Q: The target is the DNA-(apurinic or apyrimidinic site) lyase from Corynebacterium, possibly just one domain of it.

Target sequence: MPEGDSVYQLSKRLQWMTGREVTKTSIQVPRYATVDFTGMTCERVWPYGKHLFMEFAADGHEPQILHTHLKMEGTWSMHRAGERWRKPGHAARVVLRLNDDPRPDIELVGFWLGLVRVFPAREYEVEMGYLGPDLLAEDFDFEEAVARILAEPDREIGRALLDQRKLAGIGNEYRAEINLLAGTHPRELVRDAELHVRLARRLMWRA

Starting nanobody, numbered sequentially along the chain: DVQLQASGGGSVQAGGSLRLSCVASQNLDRFPTMGWYRQVPGSQRERVALINQKFPIYAGSVEGRFTISRDNAKNSIYLQMNNLKPEDSAVYYCRAFGSGSYWGQGTQVTVSS

This is the structural model for those sequences.
């Protein structure tokens, strides 16, 4: 399962999208099937924890965010328009074409995406404000992360590290490594979270 | 705080050339995409050229005449404009995409017949 570091690296590989105009949209999720970013510019691509966001805007239209999560099997692939996809067509959840004139459009396909949502950019804080500090953010708030963990002192440390409302980006693999390095059993109660958060920050930035 | 300073505009006769410069106040590593836009009075800004780590993109109307380039050592991008036409007259803006979208001040380009 991709964890926050994988999503961060994915966002870096997708930065070429910024500034480009969308020429085709197909969101194969019934609630969002009529969403069309055609004519909009990709303004920003960024991660938060295990989540990936793409913002699209045009004059006279409210900016929109495409929010995705890879979950267990999700991937993003790039192709030239007209190229055969590397994955089966029924697996595609999101298809975007971005202008690359005079070359054929770049076709970006999200396969098996576990979560796909679209919402106006003004709603970002309402939709995502519940998440704890992102371990990979340049402005990571160490004290806030520790405080959120210690606010539930009856929780097991292994469960607290996985709670995205306390600390964003950790999955089972990093949790196991953090507890190993800290010398703690994952079922121990939360007592002092500073070491675990410090290790989490170091391990995630190592990647 | 990101500042972008565009310069190099001016007046030129049709067929002439100009080179625009845009200097960023921060290292260009922070801006995966940068580019040039232009605006005539009463119209929306239109994309002229973009450059990222892969390839530049040009508006069809300037293809083959304009060249965008990037110099990370000087924190700058450039737009070489050759074979200028009166319809290229506009205010030219530099733009950077990073953690947000940032605009420079415009520089006027005027091409006379």
């Amino acid at each position: 399962m991709p964890e926050g570091d994988s999503v961060y690296q994915l966002s870096k590989r997708l930065q070429w999208m910024t500034g480009r105009e969308v020429t085709k949209t197909s969101i194969q999720v019934p609630r969002y099937a009529t969403v069309d970013f055609t004519g909009m510019t990709c303004e920003r691509v960024w991660p938060y924890g295990k989540h990936l966001f793409m913002e699209f805007a045009a004059d006279g239209h409210e900016p929109q965010i495409l929010h995705t999560h890879l979950k267990m099997e999700g991937t993003w692939s790039m192709h030239r328009a007209g190229e055969r996809w590397r994955k089966p067509g029924h697996a595609a959840r999101v298809v975007l074409r971005l202008n690359d004139d005079p070359r054929p459009d770049i076709e970006l396909v999200g396969f098996w995406l576990g979560l796909v949502r679209v919402f106006p950019a003004r709603e970002y804080e309402v939709e995502m404000g519940y998440l704890g500090p992102d371990l990979l953010a340049e402005d990571f708030d160490f004290e806030e992360a520790v405080a959120r963990i210690l606010a539930e002192p009856d929780r097991e440390i292994g469960r607290a590290l996985l709670d995205q409302r306390k600390l964003a980006g950790i999955g089972n693999e990093y949790r196991a490594e953090i507890n190993l390095l800290a010398g703690t059993h994952p079922r121990e109660l939360v007592r002092d979270a500073e070491l675990h958060v410090r290790l989490a920050r170091r391990l995630m930035w190592r990647a | 705080d990101v500042q972008l300073q565009a310069s190099g505009g001016g007046s030129v006769q049709a067929g002439g050339s100009l080179r625009l410069s845009c200097v960023a106040s921060q290292n260009l590593d922070r801006f995966p995409t940068m580019g040039w836009y232009r605006q005539v009075p009463g119209s929306q800004r239109e994309r002229v050229a973009l450059i990222n780590q892969k390839f530049p993109i040009y508006a069809g109307s300037v293809e083959g005449r304009f060249t965008i380039s990037r110099d990370n050592a000087k924190n700058s991008i450039y737009l070489q404009m050759n074979n200028l036409k009166p319809e290229d007259s506009a205010v030219y803006y530099c733009r950077a995409f990073g953690s947000g979208s940032y605009w420079g001040q415009g520089t006027q380009v005027t091409v006379s017949s």

A: Every structure and binding outcome here is a computed prediction, not a measurement.

Q: The first trial changes the binder's F to Y at position 55 and S to A at position 101. Does that damage the interface?

A: No, it is predicted to benefit binding, and this becomes the template, the design to beat. In CDR2, F55 rests against the target's R103; Y55 still does, and also reaches target D100 with a hydrogen bond, as its added hydroxyl allows. In CDR3, A101 sits against target E43, which serine only grazed. Binder Q44 loses touch with target D59, and binder P56 loses its backbone hydrogen bond to R103. This trial alone cannot divide the credit.

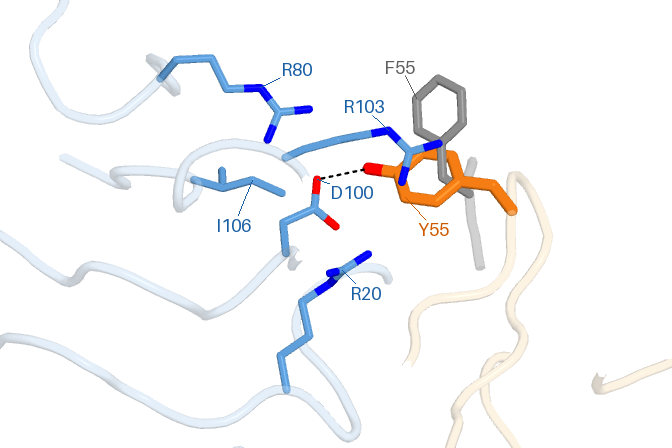
F55Y near target D100 and R103, with the old side chain gray, the new one orange and target residues blue. These views use one predicted model apiece and draw its polar contacts as dashes; the description keeps to bonds found in a majority of the models.

Q: Does R to H at position 95 make the binder bind better?

A: No, predicted binding is far worse. R95 in CDR3 forms a salt bridge with target E43, whereas the histidine variant has no reliable placement on the target. Shorter and mostly uncharged, histidine probably cannot sustain that pairing.

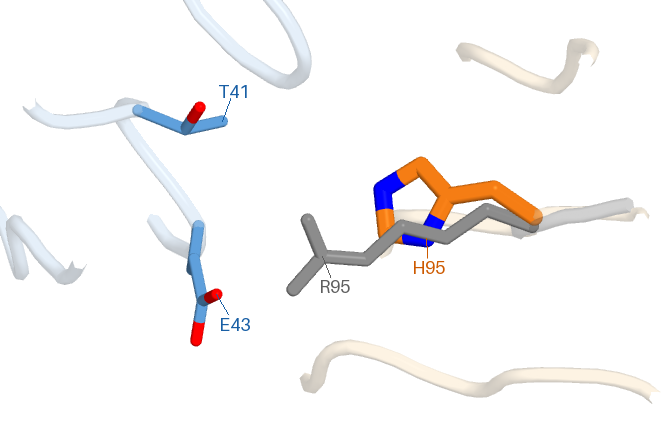
R95H laid onto the template's pose, near target T41 and E43.

Q: Would R to V at position 30 be preferred over the template?

A: Yes, it is predicted to bind better and becomes the template. The contacts don't explain why. R30 in CDR1 pairs with target E138 in the starting design, but has no consistent partner by this stage, and valine has none either.

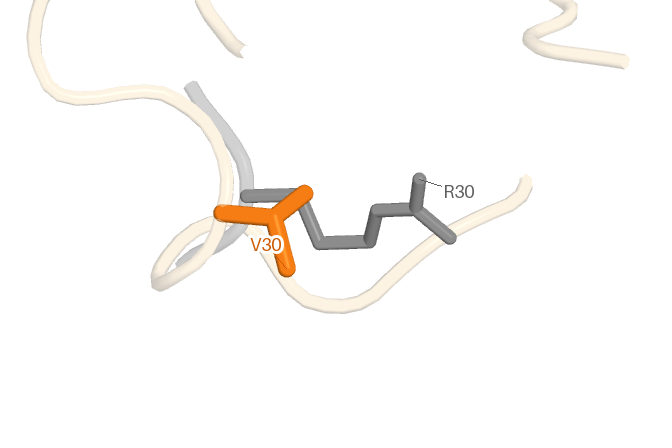
R30V, with no target residue close enough to be drawn.

Q: Does Y to W at position 58 harm the interface?

A: Yes, binding likely suffers greatly. Y58 in CDR2 only brushes target D101, yet with tryptophan the complex cannot be modelled with confidence. The larger ring may crowd that target loop or disturb the binder's own fold.

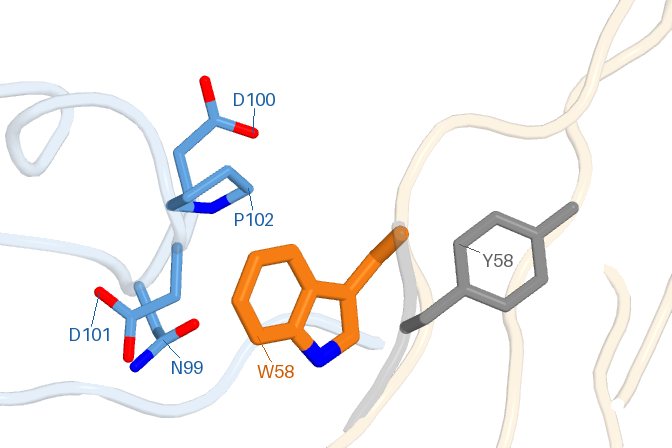
Y58W near target N99, D100, D101 and P102.

Q: Does going back from A to S at position 101 improve binding?

A: No, predicted binding stays about the same, so the template keeps alanine. Serine trades alanine's packing against target E43 for a hydrogen bond to it. Either small residue seems to fit, which suggests that Y55 mattered more in the first trial.

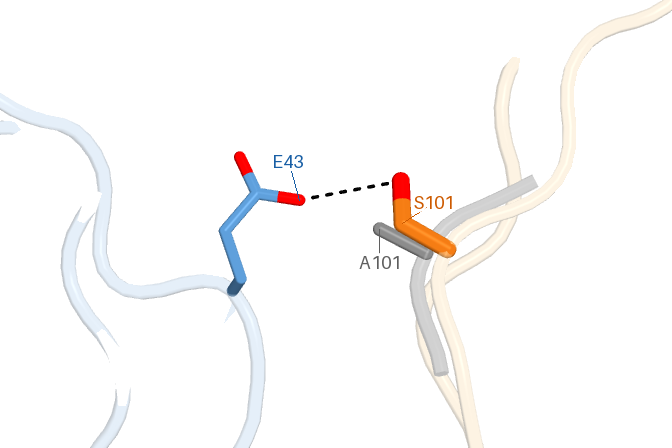
A101S beside target E43.

Q: Would a variant with T to V at position 33, N to Q at position 52 and G to N at position 100 beat the template?

A: No, the template is predicted to bind far better, and the variant finds no convincing position. T33 in CDR1 nestles against target T18, hydrogen bonding to its side chain and backbone; valine has a similar shape but no hydroxyl. Binder N52 in CDR2 lightly touches target W16 and R20, and binder G100 in CDR3 skims target E43 and R44. The missing hydroxyl is a plausible cause, but the added bulk at the other sites could also contribute.

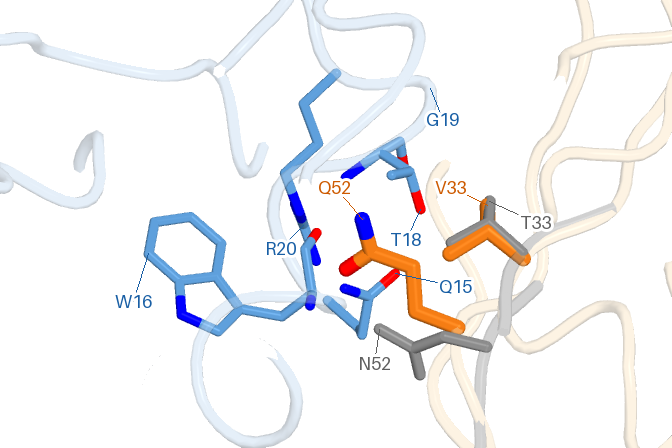
T33V and N52Q laid onto the template's pose, near target Q15, W16, T18, G19 and R20.

Q: Is the interface damaged by P to W at position 32, Y to L at position 55 and A to S at position 101?

A: Yes, binding likely suffers badly, and no dependable arrangement emerges. In the template, P32 in CDR1 leans on target Q15, Y55 engages target D100 and R103, and A101 meets target E43. Serine at 101 is tolerated alone, so suspicion falls on the bulky tryptophan, the leucine or both.

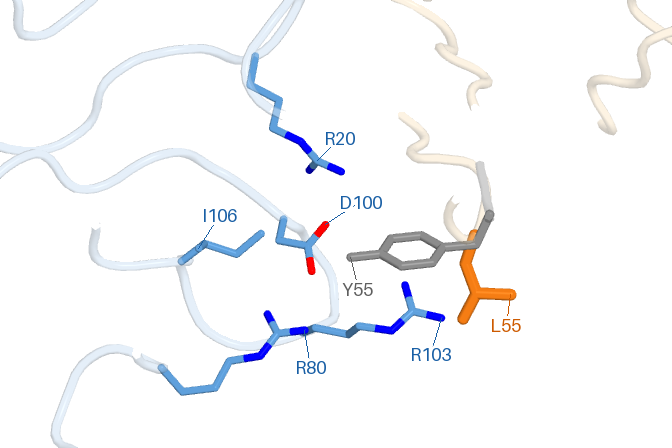
Y55L laid onto the template's pose, near target R20, D100 and R103.

Q: Do N to Y at position 52 and F to L at position 97 strengthen binding?

A: No, predicted binding is much weaker, with the binder's placement uncertain. F97 in CDR3 spreads across target T18, G19, T41 and E43, a patch that leucine may cover less well than a flat ring. Tyrosine also adds bulk where N52 grazes target W16 and R20. Either could be responsible.

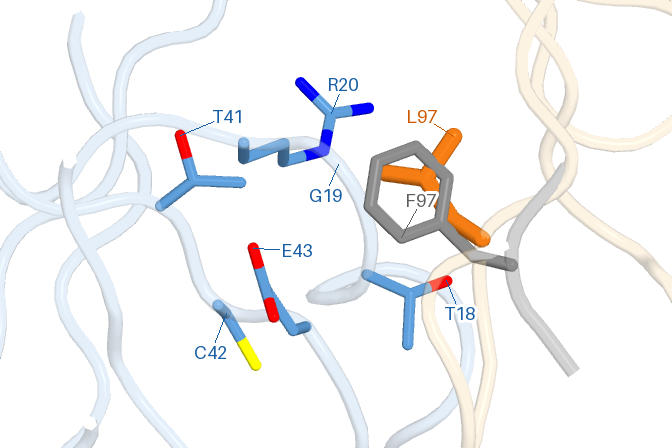
F97L laid onto the template's pose, near target T18, G19, T41 and E43.

Q: Would S to Q at position 99 be favored over the template?

A: No, neither is predicted to bind better, and the template stands. Both residues at this CDR3 position hydrogen bond to target R44 through their own backbone, which probably explains why the side chain makes so little difference here.

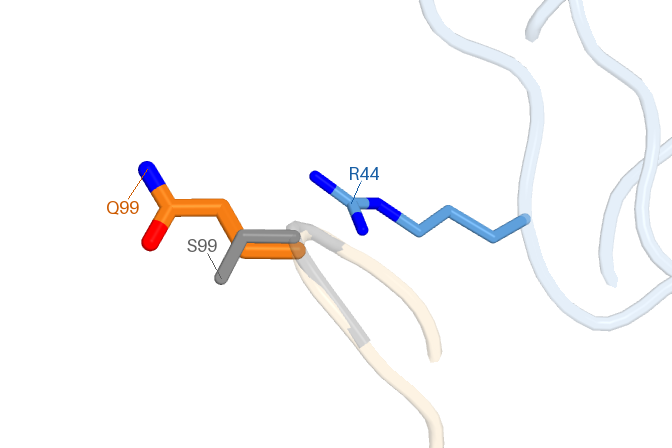
S99Q beside target R44.

Q: Do P to V at position 32 and G to I at position 98 hurt the interface?

A: Yes, binding likely drops sharply. P32 lies against target Q15 and G98 in CDR3 brushes target R44, but neither replacement holds a contact. Binder D29 gains a salt bridge with target K12, and binder F31 settles against that lysine. However, T33 swaps its bond to the target's T18 backbone for one to the Q15 backbone, and F97 leaves target T41 and E43. The binder appears to shift, perhaps because isoleucine needs room that glycine does not.

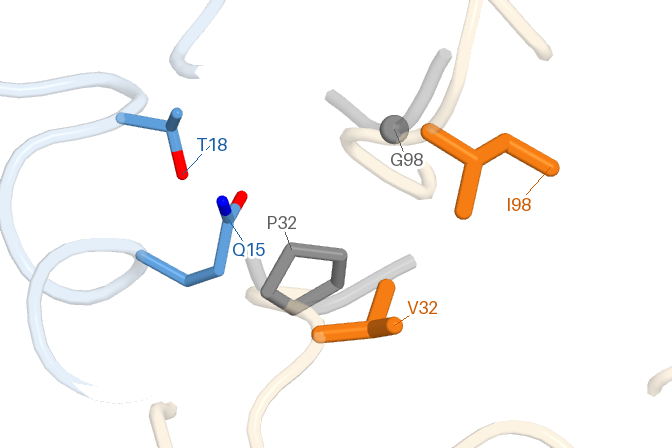
P32V and G98I, with target Q15 and T18.

Q: Does the binder do better with R to P at position 95 and F to I at position 97?

A: No, it is predicted to bind far worse, without a trustworthy fit. Proline cannot make R95's salt bridge to target E43, and isoleucine lacks the ring that F97 lays over target T18, G19, T41 and E43. The earlier histidine result suggests that losing the arginine could suffice.

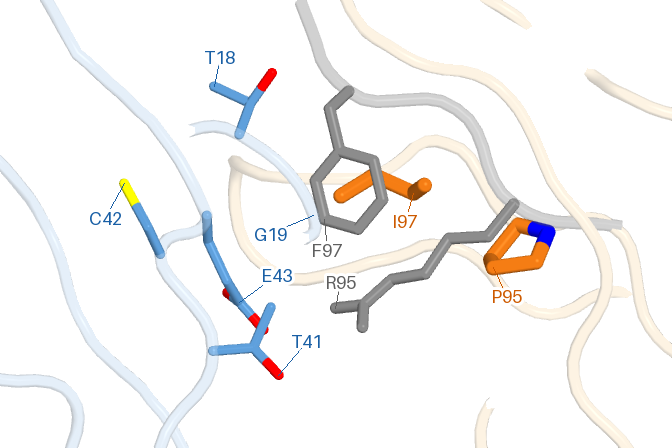
F97I and R95P laid onto the template's pose, near target T18, G19, T41 and E43.

Q: Would A to K at position 101 be preferred?

A: No, the template is expected to bind much better. Alanine sits against target E43, so a positive charge might seem attractive, but the lysine variant cannot be placed reliably. Since alanine and serine both fit, space may be limited, or lysine may interfere with the neighboring R95 salt bridge.

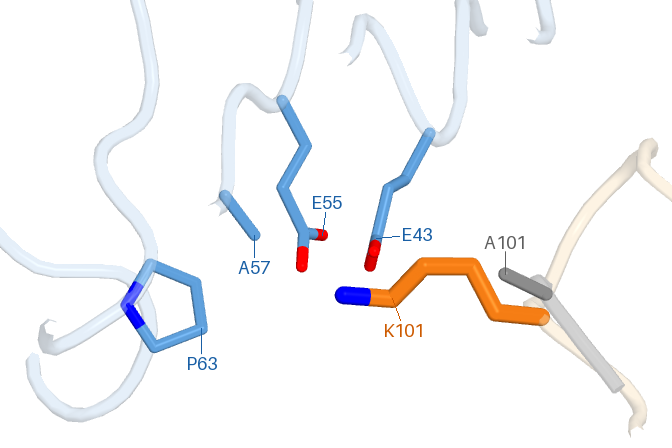
A101K laid onto the template's pose, near target E43, E55, A57 and P63.

Q: Do P to T at position 32, Y to P at position 55 and S to T at position 99 damage the interface?

A: No, they are predicted to benefit binding, and all are carried into the template. T32 gives up proline's contact with target Q15. P55 loses tyrosine's hold on target D100 but hydrogen bonds to R103 through its backbone. T99 packs against target R44 in place of serine's backbone bond.

Elsewhere, binder D29 forms a salt bridge with target K12, F31 meets target Q15 and N52 bonds to the backbone of target W16, while A101 leaves E43. The loops may sit better against the target's helix, though no single replacement can be credited.

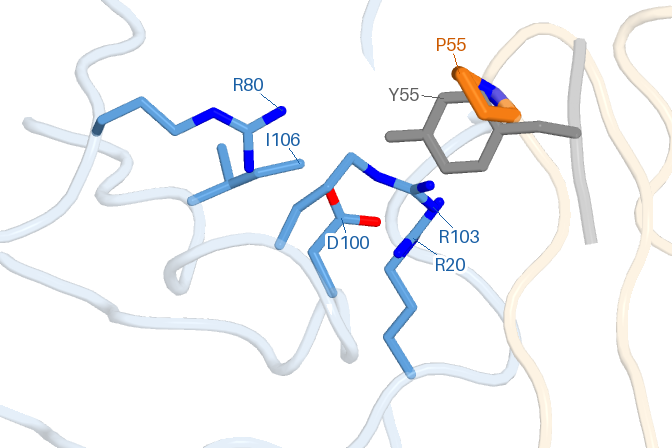
Y55P near target R20, D100 and R103.

Q: Do P to L at position 55 and T to Q at position 99 raise affinity?

A: No, predicted affinity falls steeply. Locally, little looks amiss: L55 keeps the backbone bond to target R103 and adds packing, Q99 makes a backbone bond to target R44, and T32 now touches target Q15. But binder D29 loses its salt bridge to K12, F31 leaves Q15, and N52 stops resting on W16. Proline's rigidity may help position this template's loops, although the change at 99 could matter too.

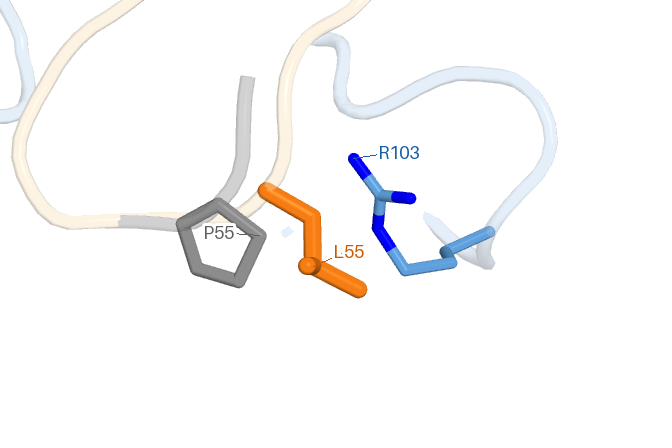
P55L beside target R103.

Q: Would L to H at position 50 with N to M at position 52 engage the target better than the template?

A: No, the template is predicted to bind far better, and the variant has no credible bound position. L50 in CDR2 covers target G19, whose lack of a side chain allows close packing that polar histidine may spoil. N52 lies against target W16 and bonds to its backbone, and methionine lacks asparagine's amide. Their effects cannot be separated.

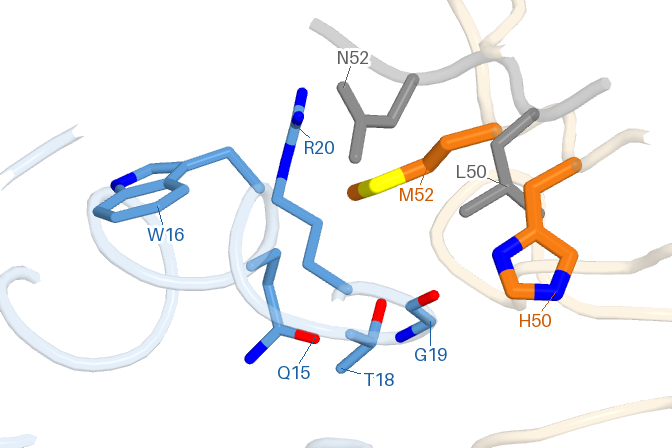
N52M and L50H laid onto the template's pose, near target Q15, W16, T18, G19 and R20.

Q: Which design is best overall?

A: The one with R to V at position 30, P to T at 32, F to P at 55, S to T at 99 and S to A at 101. It is predicted to bind far better than the start, with moderate confidence in the modelled interface.

Its sequence is: DVQLQASGGGSVQAGGSLRLSCVASQNLDVFTTMGWYRQVPGSQRERVALINQKPPIYAGSVEGRFTISRDNAKNSIYLQMNNLKPEDSAVYYCRAFGTGAYWGQGTQVTVSS

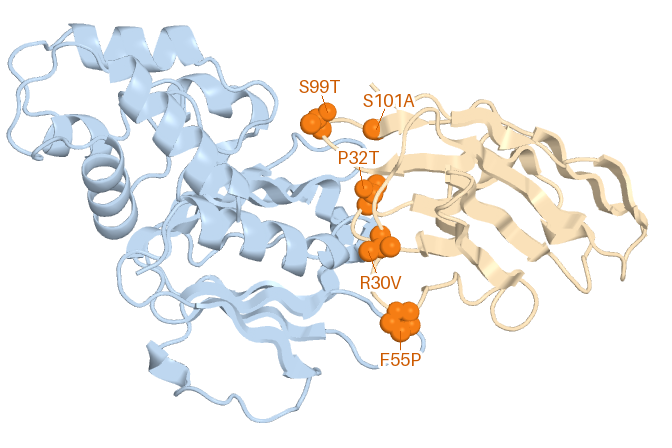
The final complex, with the target pale blue, the binder pale orange and side chains that differ from the start as orange spheres.

Q: What does this target want from a binder?

A: The predictions favor a long, positive arginine at binder position 95, paired with target E43. They also favor a hydroxyl at 33 for target T18, an aromatic ring at 97 over T18, G19 and E43, leucine at 50 against G19, and a compact amide at 52 for W16, though these four are only changed alongside other positions.

Around that core, the best model has acidic D29 meeting target K12, aromatic F31 against K12 and Q15, and prolines at 55 and 56 offering their backbones to R103. Valine is favored over arginine at 30, and 99 accepts more than one polar side chain near target R44.

The predictions argue against losing R95, putting tryptophan at 58 or putting lysine at 101, where alanine or serine fits. Less certainly, they discourage larger residues at 52, 98 and 100, and leucine at 55. New contacts at the edge seem to be a poor trade when established ones are lost.